Side-chain requirements of a minibinder for a Pedobacter PIN domain

A binder that covers a hydrophobic patch must displace water from it while accommodating the polar groups nearby. The site on this target, a PIN domain-containing protein from Pedobacter, posed that problem: its helices and loops placed isoleucine, leucine, valine and phenylalanine among serines, asparagines and acidic residues.

Target sequence: MTLLLDTNIILDIILVREPFFQDSSKIFELIDGTIIKRCITASSITDIYYIVKKNSGHSNAISFIESLIITVDPLNVNRDTITLALHSNFSDFEDAVQSASAELNNVDFIISRNTKDFTAGKIPAQTPTDFLKKHKNN

Starting minibinder, 81 residues: GKRQLREIRRKIDELAREIRRLDEEDEEVDWSILEGWREVKRMVDEAEREGIEASEELKRAYFELKKLVFFGFAKRVKRHD

Co-folded model of the target and the binder:
């Protein structure tokens, strides 16, 4: 099973944003990475870089990103990804690219606080809370 | 072989213990933790290229180490916020 993590899942953890911090952290703590793969897009990584750099400096941003990709696999974003996103019905282009990335990389679920943002795509979205409830016995 | 897997396990346990010690003492992870991780990763990647099969216990220890490194550096981000 393969999950694509929305940028905010990572930000909730590193910025300790309540009430989301606990369940976002459980995506990493409780789920065996040999059974469930976690992925992220390159654009999410650059967004995380700039947020961490602003708060804590370049060195801290680089160190964190290295630690992140230990547990989360960056997905390819290429011409096919962009083409699929451009032809989608999404109103937000970043969401279109994330959905296209998920589709082309055989992602099972997008994990996001804002699941309504992804209803135009083929890949279903779940909140961390809902995912943990449905798949804790998987 | 088995010597490689024992050395990998020793390195995993050493690094995990250090990360846990830093957390218990309310200290931050630093560059030396990433250097340790890179060494473990290199050893694991080499064993995989050689076709050496790891036990389930070693795989779990390696996965636990990945979590400790991630959360150690995640915690450091907030501390400097």
């Amino acid at each position: 099973m393969t999950l694509l993590l929305d940028t905010n899942i990572i930000l909730d953890i590193i910025l300790v944003r309540e009430p989301f911090f606990q369940d976002s952290s459980k995506i990493f703590e409780l789920i065996d990475g040999t059974i469930i793969k976690r992925c992220i897009t390159a654009s999410s990584i650059t967004d995380i870089y700039y947020i961490v750099k602003k708060n804590s400096g370049h060195s801290n941003a680089i160190s964190f990103i290295e630690s992140l990709i230990i547990t989360v696999d960056p997905l390819n974003v290429n011409r096919d990804t962009i083409t699929l996103a451009l032809h989608s019905n999404f109103s937000d282009f970043e969401d279109a690219v994330q959905s296209a990335s998920a589709e082309l990389n055989n992602v099972d679920f997008i994990i996001s606080r804002n699941t309504k943002d992804f209803t135009a795509g083929k890949i279903p979205a779940q909140t961390p809370t809902d995912f943990l409830k449905k798949h804790k016995n998987n | 072989g088995k010597r490689q897997l024992r050395e990998i396990r020793r390195k995993i346990d050493e690094l995990a213990r250090e990360i846990r010690r830093l957390d218990e003492e309310d200290e931050e992870v630093d560059w030396s933790i990433l250097e340790g991780w890179r060494e473990v990763k290199r050893m694991v990647d080499e064993a995989e290229r050689e076709g050496i099969e790891a036990s389930e216990e070693l795989k779990r220890a390696y996965f636990e180490l990945k979590k400790l490194v991630f959360f150690g550096f995640a915690k450091r981000v907030k501390r400097h916020d």

All structures and outcomes were computed, so statements about binding describe the predicted quality of an interface that was never tested experimentally.

The starting binder met the target with its second and third helices, the third supplying most of the contacts. Each round introduced one or two mutations into the current lead, the best design up to that point, and was judged against it. Mutations always refer to the binder.

Round 1. F71K/V77S gave a large predicted loss. In helix 3, binder F71 had rested against target S25, F28 and E29, and binder V77 against target I14, V52 and F64. The variant could not be placed reliably on the target. Polar replacements probably suited these largely nonpolar contacts poorly, although their separate effects were unknown.

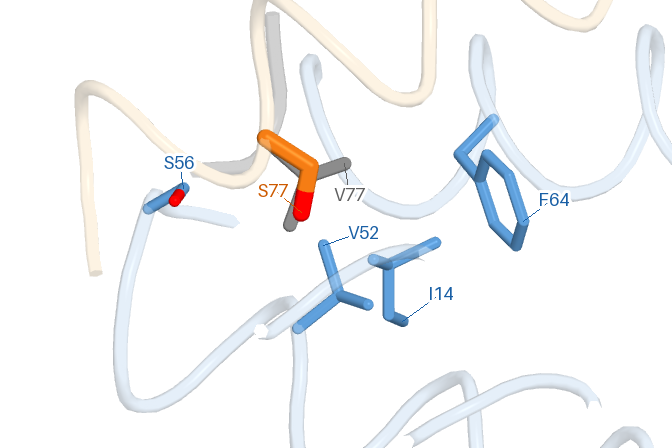
V77S is overlaid on the earlier pose near target I14, V52, S56 and F64, with the old side chain gray, the new one orange and target residues blue. These views use one predicted model apiece and draw its polar contacts as dashes; some don't hold up in repeat predictions, and the text doesn't count them.

Round 2. With W31E, predicted binding was much weaker. Binder W31, in helix 2, had only grazed target S63, yet the variant had no dependable binding mode. So slight a contact did not explain the loss.

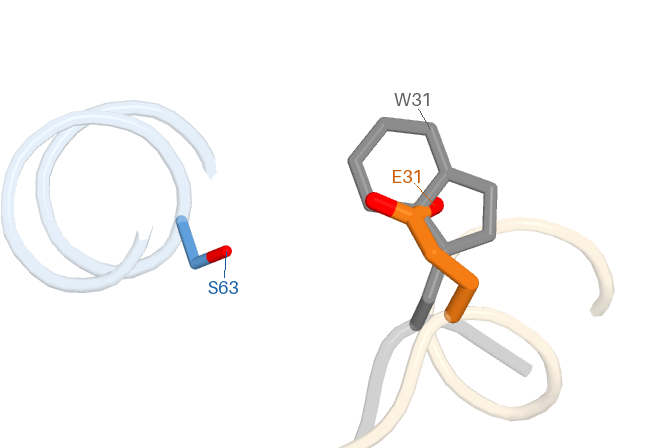
W31E is overlaid on the earlier pose beside target S63.

Round 3. V69Q/F70N was predicted to be strongly deleterious. Binder F70 had nestled among target I13, F28, F64 and L68, while binder V69 touched target I70. The variant's placement was uncertain. Amides are costly to bury without hydrogen-bond partners, so either mutation could have been responsible.

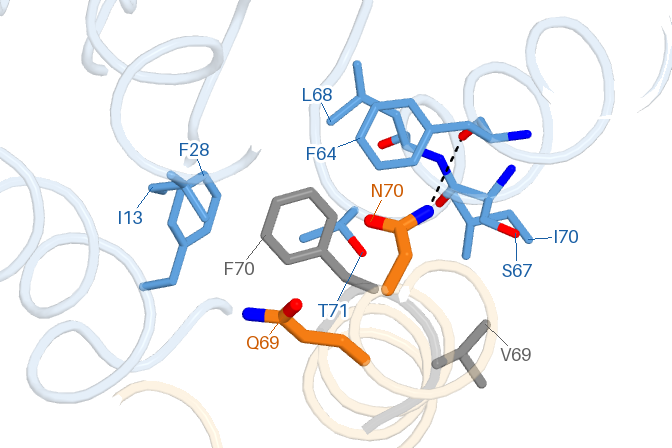
V69Q and F70N are shown with target I13, F28, F64, L68 and I70.

Round 4. L34R was predicted to be very harmful. Binder L34, in helix 2, had lain against target S63 and E66, and no convincing complex emerged with arginine. Although arginine can pair with glutamate, its long, charged side chain may have fitted poorly here.

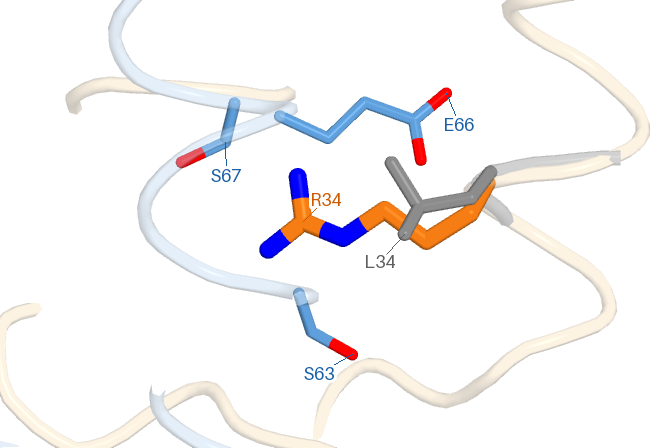
L34R is overlaid on the earlier pose near target S63, E66 and S67.

Round 5. L34M/F73L produced a large predicted loss. Methionine kept the contacts of binder L34 and added target S67. In helix 3, binder F73 had spanned target S63, F64 and S67, whereas leucine reached only F64. Contacts also shifted elsewhere, and binder R76 lost its hydrogen bond to target N60. Removal of the broad aromatic ring was a plausible cause, but neither mutation was tested alone.

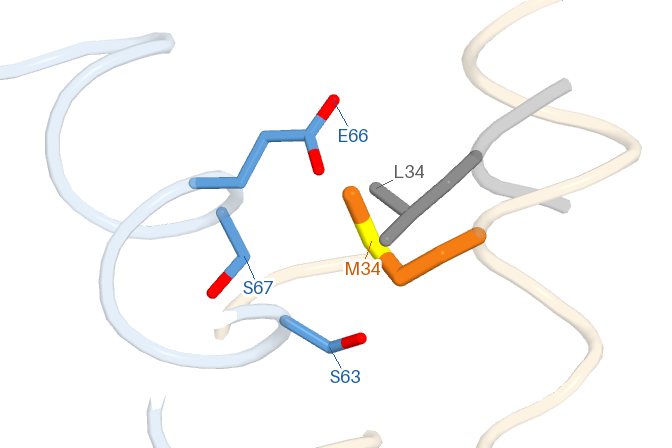
L34M is shown with target S63, E66 and S67.

Round 6. F70I made predicted binding much weaker. Isoleucine retained target F28 and L68 and picked up S67, but no longer reached I13 or F64. Hydrophobicity alone thus seemed insufficient, as a short, branched side chain lacks the reach and flat face of a phenyl ring.

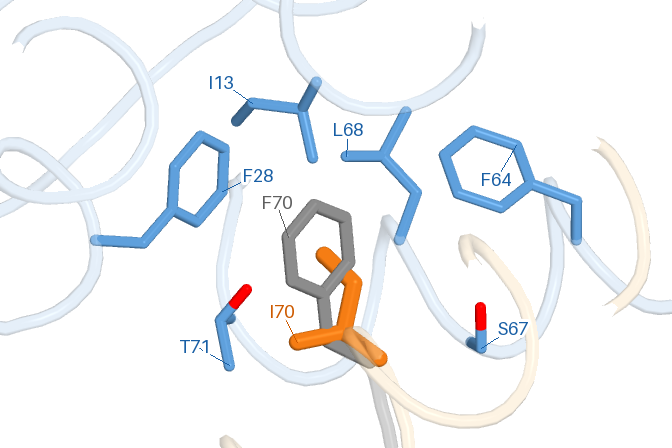
F70I is shown among target I13, F28, F64, S67 and L68.

Round 7. K78A brought a large predicted gain and became the current lead. Near the end of helix 3, lysine had leaned on target V16, while alanine only brushed target I14 and V16. Binder D81, however, now met target L15 and hydrogen-bonded to target N55. Trimming the lysine may have let the binder's C-terminus settle against the target.

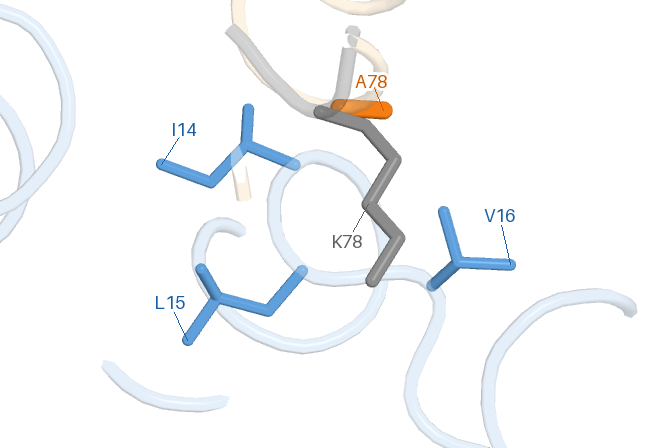
K78A is shown beside target I14, L15 and V16.

Round 8. D81Q was predicted to be beneficial and was carried forward with K78A. This terminal loop residue stayed against target L15 but exchanged its hydrogen bond to target N55 for one to the L15 backbone. Glutamine is longer than aspartate, uncharged and able to donate hydrogen bonds, which probably suited a backbone site beside a nonpolar side chain.

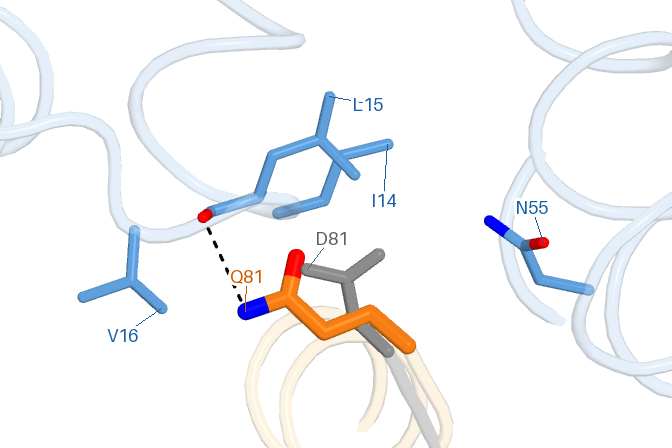
D81Q is shown with target I14, L15, V16 and N55.

Round 9. F63E was predicted to be neutral and was not retained. In the current lead, binder F63 in helix 3 touched only target G33, and glutamate made no lasting contact. Binder K67 also lost its hydrogen bond to the backbone of target E29. Both interactions appeared dispensable.

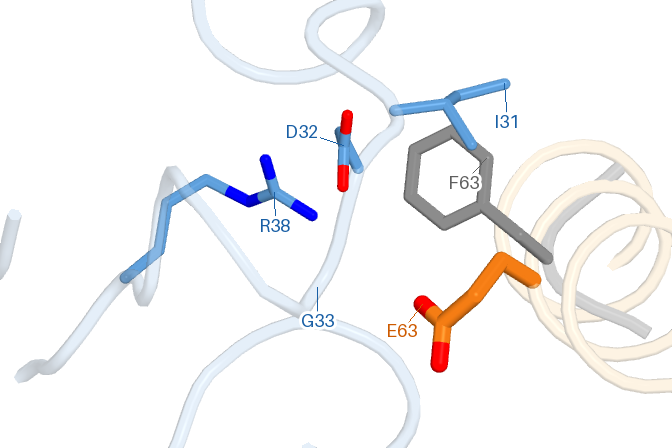
F63E is shown near target I31, D32, G33 and R38.

Round 10. K2R/F63E left predicted binding essentially unchanged, and the current lead stood. Neither lysine nor arginine at binder position 2, in helix 1, engaged the target consistently. Binder E63 again gave up the contact with target G33 at no evident cost.

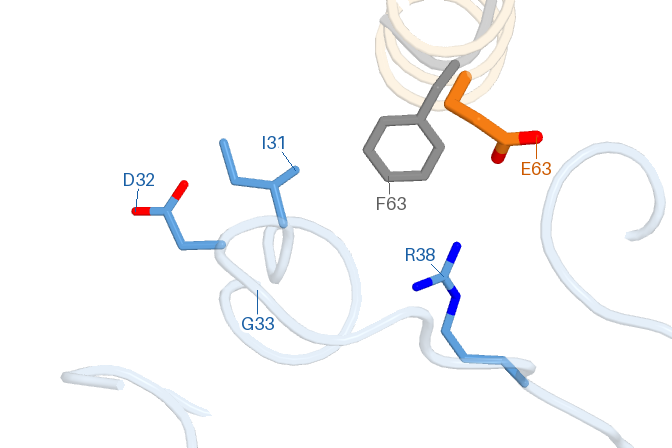
F63E, one mutation of the pair, is shown with target I31, D32, G33 and R38.

Round 11. W31E/F63E was predicted to be helpful, and both mutations entered the current lead. Binder W31 had by then hydrogen-bonded to target S59 and rested on target I62 and S63; glutamate instead hydrogen-bonded to S63. Binder E63 lay against target G33 and T34, despite the like charge of nearby D32, and binder K67 gained a hydrogen bond to the backbone of target I31. Because F63E alone had been neutral, the gain seemed to require W31E, by itself or in combination. Its harm in round 2 suggested that its effect depended on the rest of the binder.

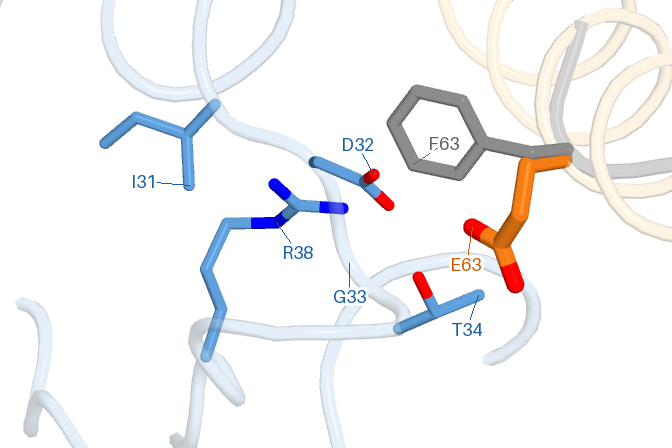
F63E is shown with target I31, D32, G33, T34 and R38.

Round 12. With R38Y/F71Q, predicted binding was far weaker. In helix 2, binder R38 had formed a salt bridge with target E66, which tyrosine scarcely reached. Glutamine at binder position 71 lost target S25 and F28 and only skimmed E29. Binder Q81 also lost its hydrogen bond to target L15. The missing charge pair, the missing ring or both could have mattered.

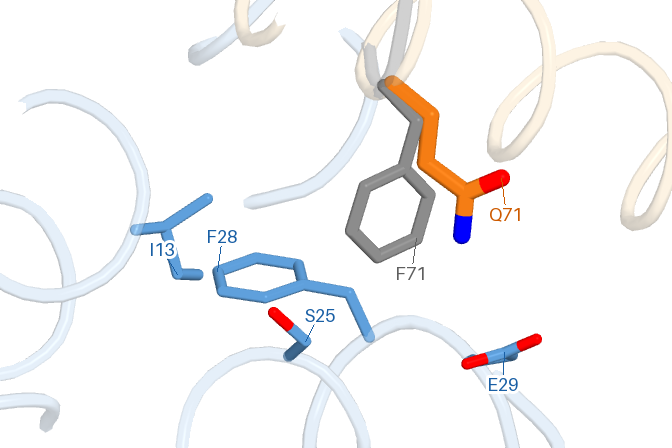
F71Q is shown near target I13, S25, F28 and E29.

Round 13. K67M/V69D was predicted to be highly deleterious. Binder K67 had hydrogen-bonded to the backbone of target E29 and I31, which a methionine side chain cannot do, and aspartate put a charge where binder V69 had met target I70. The modelled complex was too uncertain to interpret, and the two effects were not separated.

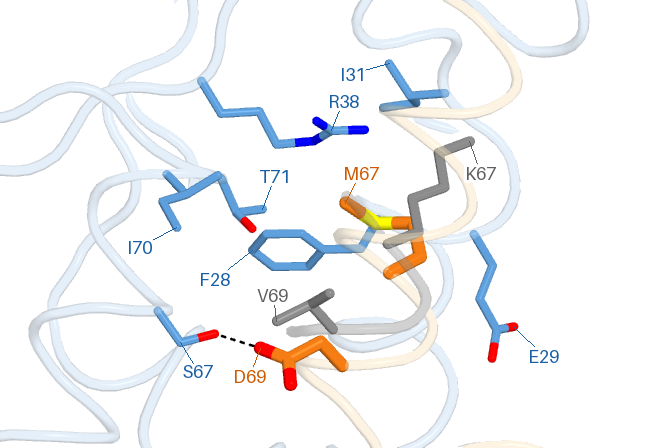
K67M and V69D are shown with target F28, E29, I31 and I70.

Round 14. F70A gave a predicted loss. Alanine touched target F28 and T71 but relinquished I13, F64 and L68, and binder K67 lost its hydrogen bonds to the target backbone. As with isoleucine, the hydrophobic cluster was probably left underfilled. The contacts did not explain why this loss was milder than that of F70I, which was made in a different lead.

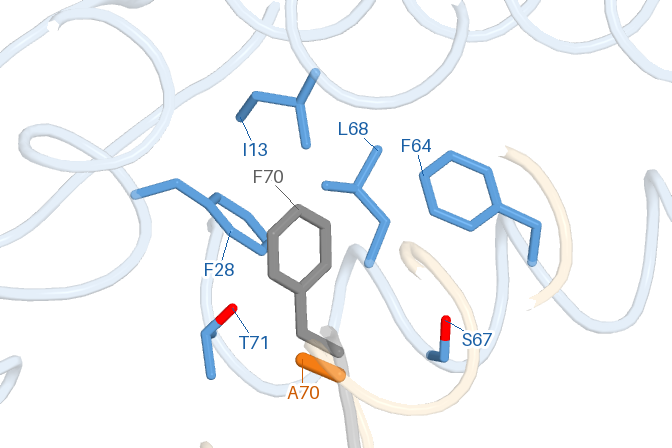
F70A is shown among target I13, F28, F64, L68 and T71.

Round 15. Y62F was predicted to be harmless, but offered no advantage and was not kept. Neither ring at this helix 3 position made persistent contact with the target, so the hydroxyl appeared unimportant. Binder Q81 switched its hydrogen bond from the backbone of target L15 to target N55.

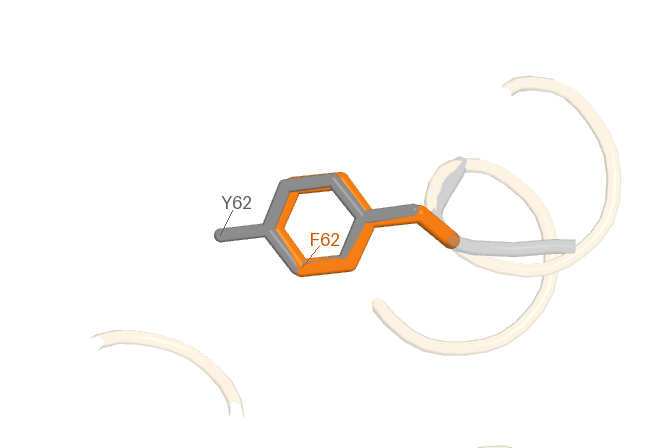
Y62F is shown with no target residue close enough to be drawn.

Round 16. K66R yielded neither a predicted gain nor a loss, and lysine stayed. Both side chains reached from helix 3 to lie along target I70, and arginine added a hydrogen bond to its backbone. That bond may merely have replaced one with water.

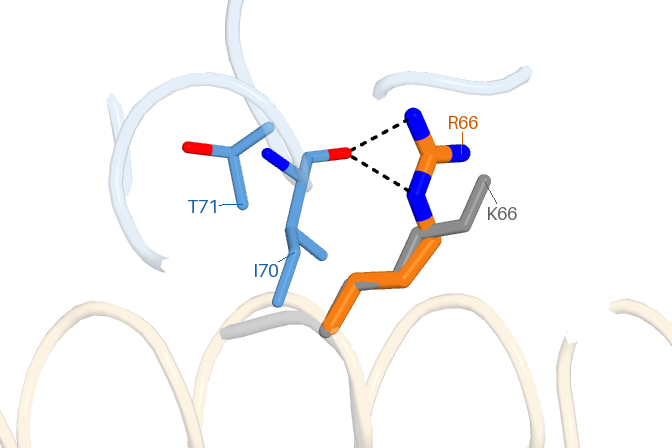
K66R is shown beside target I70 and T71.

Round 17. L34D resulted in a large predicted loss. Aspartate traded leucine's packing against target S63 and E66 for a hydrogen bond to S63. Among other shifts, binder E31 lost its own bond to that serine, and binder V69 parted from target I70. Since arginine had also been harmful, the position seemed to favor a nonpolar side chain over either charge.

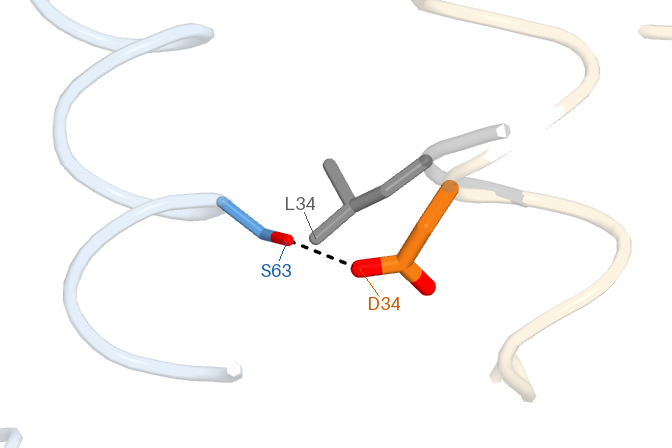
L34D is shown beside target S63, with the old binder overlaid on the new pose.

The best design overall was the lead from round 11, W31E/F63E/K78A/D81Q. Its interface was modelled with confidence, and its predicted binding was much stronger than that of the starting design.

Final sequence: GKRQLREIRRKIDELAREIRRLDEEDEEVDESILEGWREVKRMVDEAEREGIEASEELKRAYEELKKLVFFGFAKRVARHQ

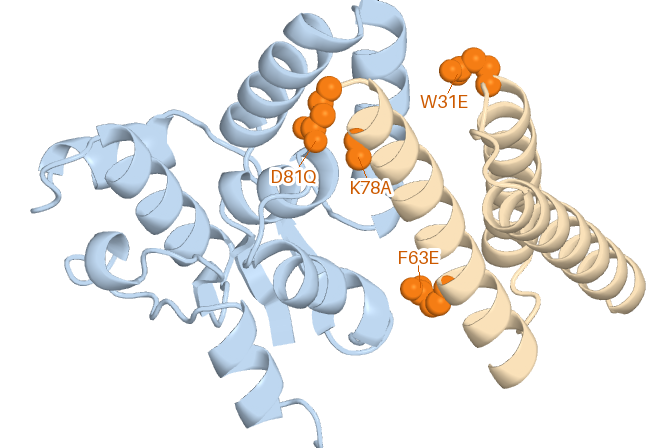
The final complex is shown with the target pale blue, the binder pale orange and the side chains that differ from the start as orange spheres.

For this target, the predictions favored a nonpolar face on binder helix 3. The clearest requirement was binder F70, whose ring lay among target I13, F28, F64 and L68 and was matched by neither isoleucine nor alanine. Binder V69, F71, F73 and V77 completed that face, although they were changed only in paired mutations. The same caution applied to the salt bridge from binder R38 to target E66 and to the hydrogen bonds from binder K67 to the target backbone. On helix 2, leucine was preferred at position 34.

Toward the binder's C-terminus, the predictions favored a small residue at position 78 and a neutral hydrogen-bonding side chain at 81, beside target L15. Glutamate at binder position 31 was favored only in a design that also carried E63, A78 and Q81, while positions 2, 62, 63 and 66 tolerated the replacements tried. The changes to avoid, according to the predictions, were a charge at binder position 34, a smaller side chain at 70, and polar or charged residues within the nonpolar face.